# Side-chain substitutions in a minibinder against a putative pyridoxamine 5'-phosphate oxidase domain

A phenylalanine on a strand of the target lay at the center of the binding site, within reach of two helices of a 73-residue minibinder. The target was a protein from the Terrabacteria group containing a putative pyridoxamine 5'-phosphate oxidase domain. All structures and effects reported here were predicted by a structural model and, though plausible, remain untested.

Target sequence: MDTVTPLPADFLEALAKHDEVLVTSREGTTRGTVPTWFVIAPPGVVYLFSFAFSEKARRWRADPWVRLSVPGEPARSVEGAVHVVEPADVDDVTAMLIVDRWAMQGAPTVEGLRRTLRDRVHVLVRVEGQSA

Starting binder sequence: DEIYRRTLIFVRMYERARERLKSVPHATDEDLNKLDDLIEKNATILLSAGNLEAAIPRIEKKFSRFIDRVKRR

Binder helix 1 initially ran from target Arg115 and Asp119 across the central Phe51 and its neighbor Phe53. Helix 2 also met Phe51 and faced the target's charged Glu55, Lys56 and Arg59. Each step altered the working design, meaning the best binder so far, and was compared with it.

## The aromatic center and the charged helix

Following substitution of tyrosine 14 to glutamine, the binder–target complex showed impaired predicted binding. Binder Tyr14 had rested against target Phe53 and Ser54 and hydrogen-bonded to the Phe53 backbone. The variant could not be placed reliably, so its contacts were unknown, but a flexible polar amide may have been a poor match for this aromatic surface. The starting design was retained.

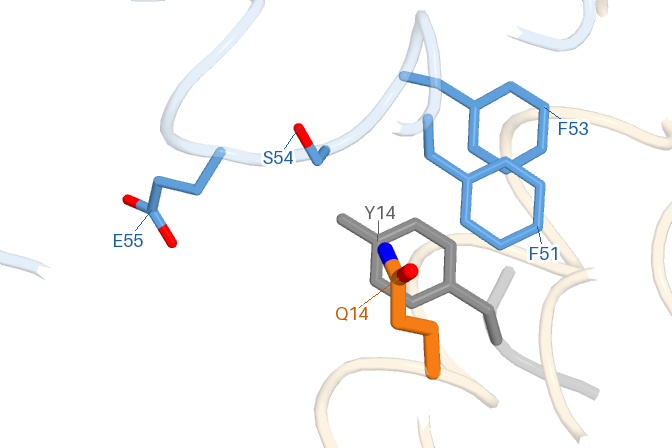
Tyrosine 14 to glutamine, with the old side chain in gray, the new one in orange, and target Phe51, Phe53, Ser54 and Glu55 in blue. Only one of the repeated predictions is pictured each time, with dashes for its possible hydrogen bonds; the description keeps to bonds found in a majority of the models.

The predicted effect of asparagine 33 to aspartate on binding was strongly favorable. Both side chains lay against target Val34, but a hydrogen bond to target Arg59 became a salt bridge, suggesting that the gain came from adding a complementary charge with little change in shape. Elsewhere, binder Lys41 paired with target Glu20, while binder Tyr14 lost its hydrogen bond to the target backbone. This variant became the working design.

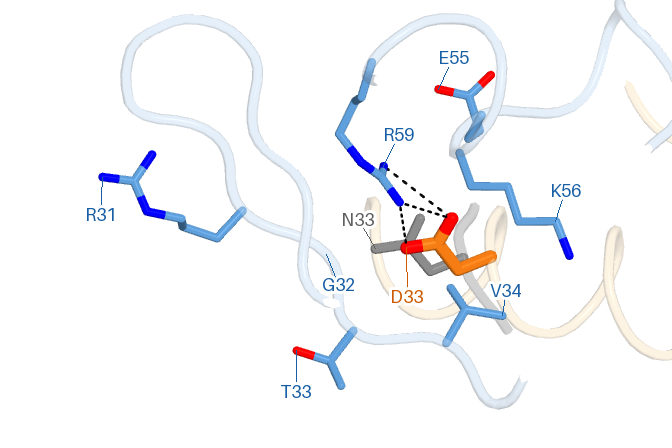
Asparagine 33 to aspartate, with target Val34, Glu55, Lys56 and Arg59.

## The flanks of the site

Following substitution of tyrosine 4 to glutamate, the binder was expected to hold the target less tightly. Binder Tyr4 had lain across target Arg115, Thr116 and Asp119, with a hydrogen bond to Asp119. Glutamate gave up these contacts and brought a negative charge near that aspartate, where repulsion probably contributed to the loss. Tyrosine was kept.

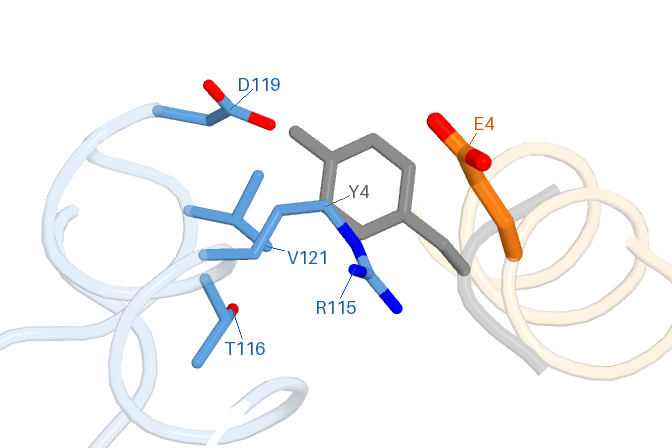
Tyrosine 4 to glutamate, with target Arg115, Thr116, Asp119 and Val121.

Predicted binding with leucine 32 to alanine worsened. This helix 2 position touched target Glu55 before and after, but a methyl group presumably covered less of the glutamate's aliphatic stem. Although binder Arg18 gained a hydrogen bond to the backbone of target Phe53, the substitution was dropped.

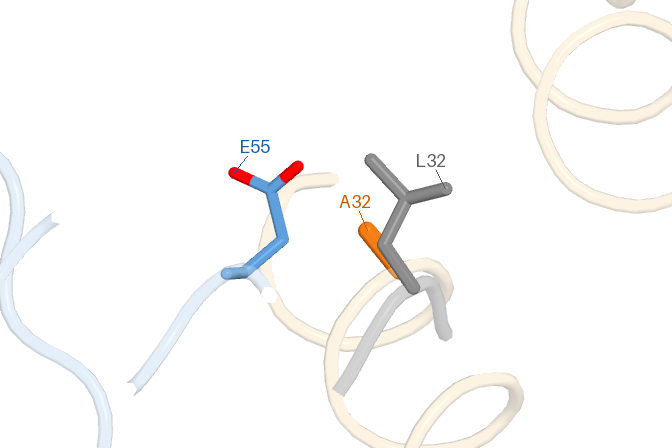
Leucine 32 to alanine, beside target Glu55.

The leucine 32 to tyrosine variant was predicted to bind far less strongly. The ring only grazed target Glu55, and on helix 1, binder Val11 and Tyr14 both lost contact with target Phe51. The bulkier side chain may have shifted how the helices sat on the target. Leucine stayed in place.

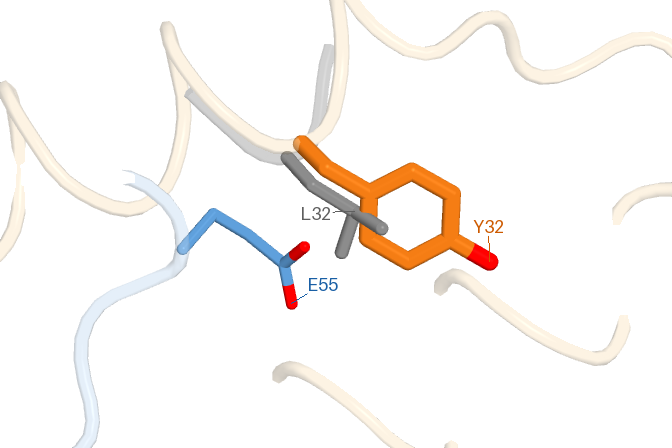
Leucine 32 to tyrosine, beside target Glu55.

## Polar contacts along both helices

Following the paired substitutions of aspartate 36 to leucine and glutamate 40 to threonine, the complex showed severely impaired predicted binding. Binder Asp36 had hydrogen-bonded to the backbone of target Glu55, while binder Glu40 had hydrogen-bonded to target Ser50 and the Phe51 backbone and formed a salt bridge with target Lys56. The variant had no dependable placement and was discarded. Removal of this carboxylate network was the likely cause, although the share of each substitution was unknown.

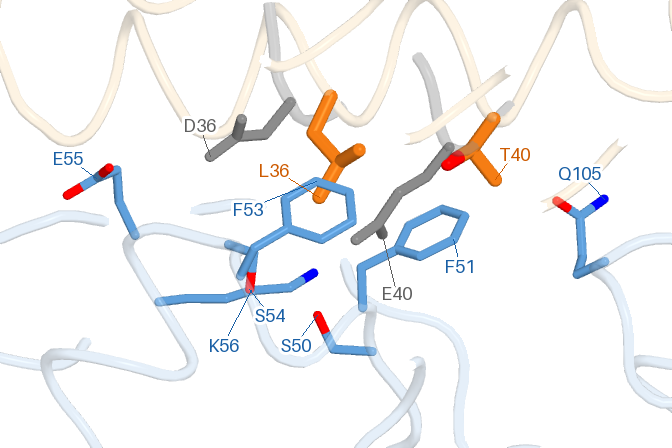
Aspartate 36 to leucine and glutamate 40 to threonine, with target Ser50, Phe51, Ser54, Glu55 and Lys56.

The computed effect of tyrosine 4 to leucine on binding was strongly detrimental. Leucine still reached target Arg115 but not Thr116 or Asp119, and its side chain could not form a hydrogen bond. Contacts also shifted along helix 1, where target Phe51 gained binder Thr7 and lost binder Tyr14. A branched, purely nonpolar group may have suited this polar patch poorly, and it was not adopted.

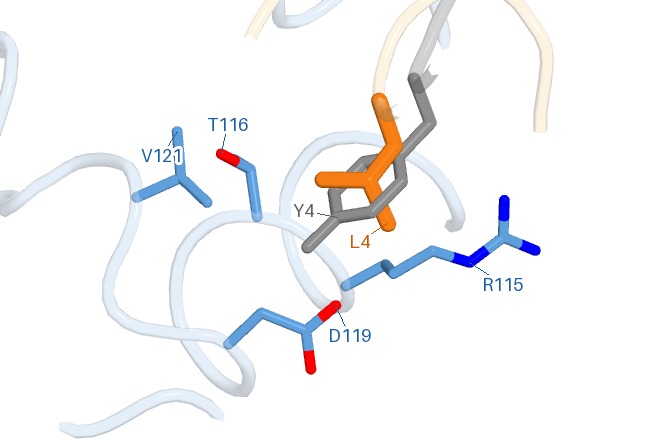
Tyrosine 4 to leucine, with target Arg115, Thr116, Asp119 and Val121.

After substitution of lysine 41 to serine, the binder was predicted to bind the target less tightly. Lys41, on binder helix 2, had formed a salt bridge with target Glu20, whereas the short, neutral serine made no lasting contact. The position appeared to benefit from reach and positive charge, and lysine was retained.

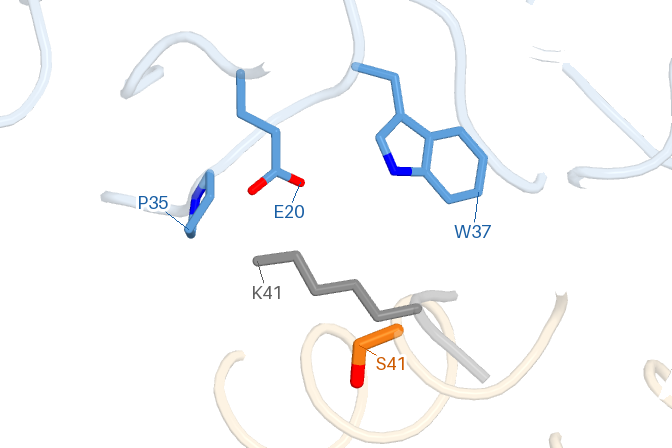
Lysine 41 to serine, with target Glu20, Pro35 and Trp37.

Modelled binding with tyrosine 4 to asparagine and aspartate 29 to histidine held about level. Binder Asn4 touched only target Arg115, and binder His29 lay against target Thr30 as the aspartate had. The contacts did not explain why this pair was tolerated when leucine at position 4 was not. A neutral polar group may have been less disruptive, or histidine may have offset a loss. Neither substitution was carried forward.

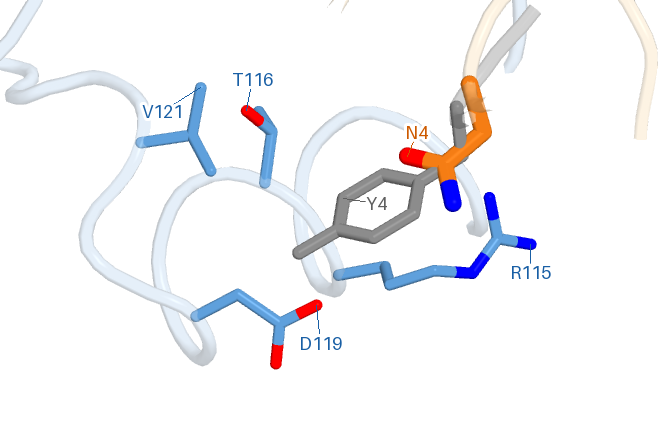
Tyrosine 4 to asparagine, with target Arg115, Thr116, Asp119 and Val121.

## Helix 1 and the phenylalanine pair

The variant combining phenylalanine 10 to tyrosine with aspartate 29 to serine was predicted to bind more strongly. Binder Tyr10 kept an aromatic ring against target Phe51, Ser29 only brushed target Thr30, and binder Thr44 lost its hydrogen bonds to target Met104 and Gln105. These changes offered no clear reason for the gain, and neither substitution could be credited alone. Both entered the working design.

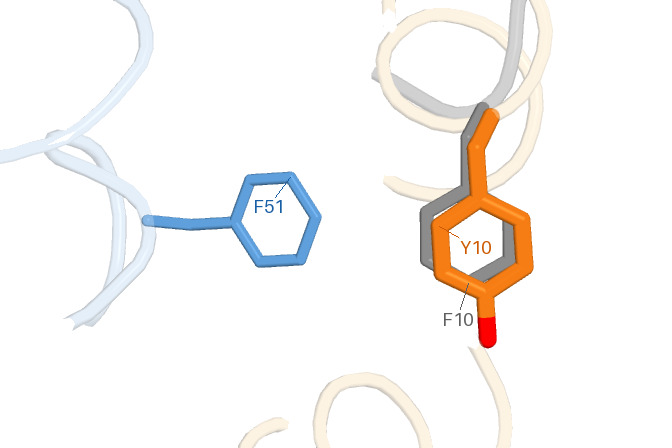
Phenylalanine 10 to tyrosine, beside target Phe51.

Following substitution of tyrosine 10 to phenylalanine and leucine 32 to valine, the complex showed weaker computed binding. The two positions still touched target Phe51 and Glu55, respectively, and binder Thr44 regained its hydrogen bonds. Either the missing hydroxyl or the shorter reach of valine could have been responsible, the latter in keeping with the alanine result at position 32. The working design kept Tyr10 and Leu32.

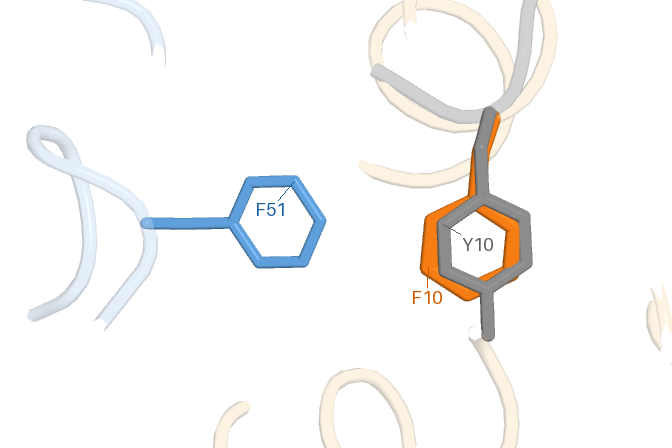
Tyrosine 10 to phenylalanine, beside target Phe51.

The predicted effect of arginine 5 to tyrosine on binding was essentially neutral. Neither side chain engaged the target consistently from this helix 1 position, which probably explained why exchanging a charge for a ring mattered so little. Arginine was kept.

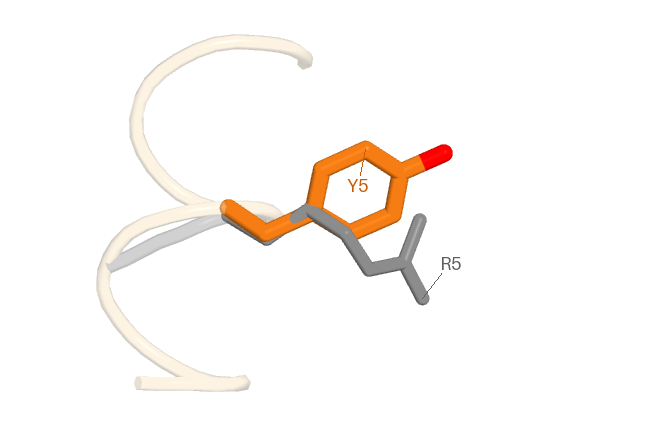
Arginine 5 to tyrosine, with no target residue near enough to be drawn.

Following substitution of tyrosine 14 to alanine, the binder was expected to bind the target more tightly. In the working design, Tyr14 had leaned on target Phe51, whereas Ala14 met target Phe53. Binder Ile39 now reached both rings and binder Arg18 hydrogen-bonded to the Phe53 backbone, although binder Glu40 lost its salt bridge with target Lys56. A small nonpolar residue may have let its neighbors close in, as the longer, polar glutamine tried in the starting design perhaps could not. Alanine was carried forward.

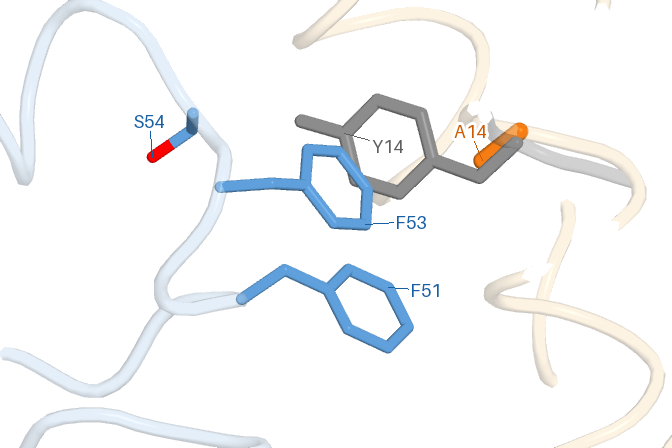
Tyrosine 14 to alanine, with target Phe51, Phe53 and Ser54.

## The target loop from Met104 to Pro108

Computed binding with isoleucine 3 to threonine held roughly steady. Both β-branched side chains rested against target Pro108 from the start of helix 1, suggesting that this contact did not require the larger hydrophobic group. The working design retained isoleucine.

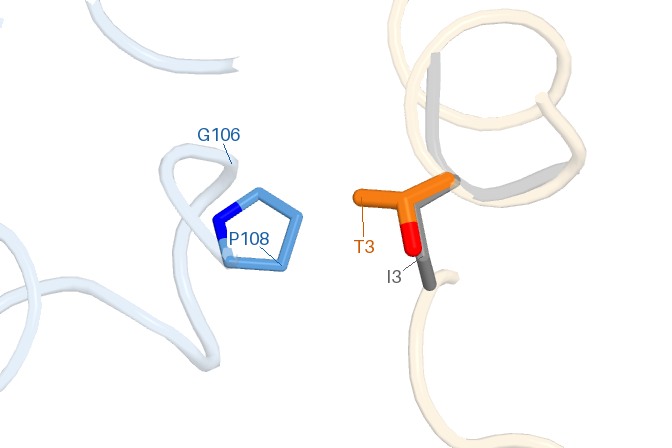
Isoleucine 3 to threonine, with target Gly106 and Pro108.

The threonine 44 to glycine variant was predicted to bind about as strongly as the working design. Binder Thr44 had sat against target Met104, whereas glycine made only glancing contact with Met104 and Gln105. The threonine side chain therefore seemed to contribute little at this stage, and the substitution was not taken up.

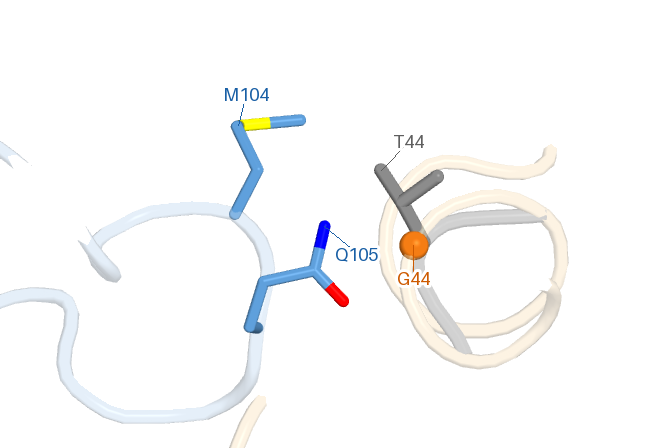
Threonine 44 to glycine, with target Met104 and Gln105.

## The target strand at Val34

Following substitution of aspartate 37 to asparagine, the complex showed essentially unchanged predicted binding. The amide removed a negative charge near target Glu20 and touched target Val34, and binder Lys41 gained a hydrogen bond to the backbone of target Pro35. These apparently helpful changes brought no clear benefit, perhaps because the original repulsion was weak. Aspartate remained.

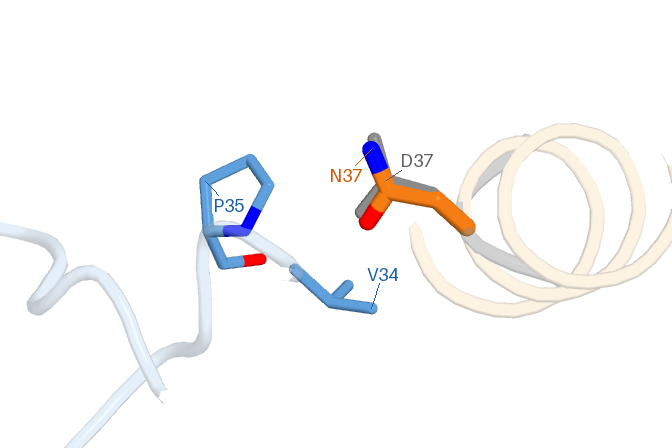
Aspartate 37 to asparagine, with target Val34 and Pro35.

## The interface as a whole

The best design carried four substitutions: phenylalanine 10 to tyrosine, tyrosine 14 to alanine, aspartate 29 to serine and asparagine 33 to aspartate. It was predicted to bind far better than the starting design, and its interface was modelled with confidence.

Final binder sequence: DEIYRRTLIYVRMAERARERLKSVPHATSEDLDKLDDLIEKNATILLSAGNLEAAIPRIEKKFSRFIDRVKRR

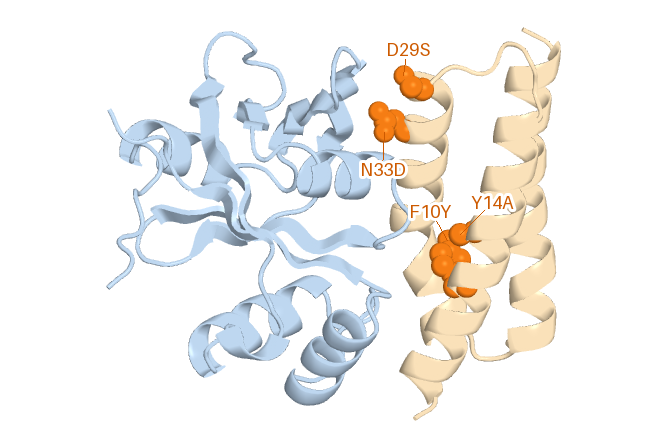
The final complex, with the target in pale blue, the binder in pale orange and the side chains that differ from the start as orange spheres.

The predictions favored a binder that enclosed target Phe51 and Phe53 with closely fitting, largely nonpolar side chains, here Tyr10, Val11, Ala14, Ile39 and Ala43. At binder position 14, alanine was preferred to tyrosine, and glutamine was disfavored. Tyrosine at 10 and serine at 29 were supported only as a pair.

Around this center, the predictions favored complementary charges on helix 2: aspartate at 33 for target Arg59 and lysine at 41 for target Glu20. They also favored keeping the carboxylates at 36 and 40, tested only together, which hydrogen-bonded to the target's Glu55 backbone and Ser50. Leucine was the best side chain tried at 32, against target Glu55. On helix 1, tyrosine at 4 suited the target patch around Asp119, although asparagine was tolerated alongside histidine at 29.

The choices to avoid, by the same predictions, were glutamate or leucine at binder position 4, a much smaller or bulkier residue at 32, a short neutral residue at 41, and joint removal of the acids at 36 and 40. Positions 3, 5, 37 and 44 each accepted the one alternative tried with little change in predicted binding.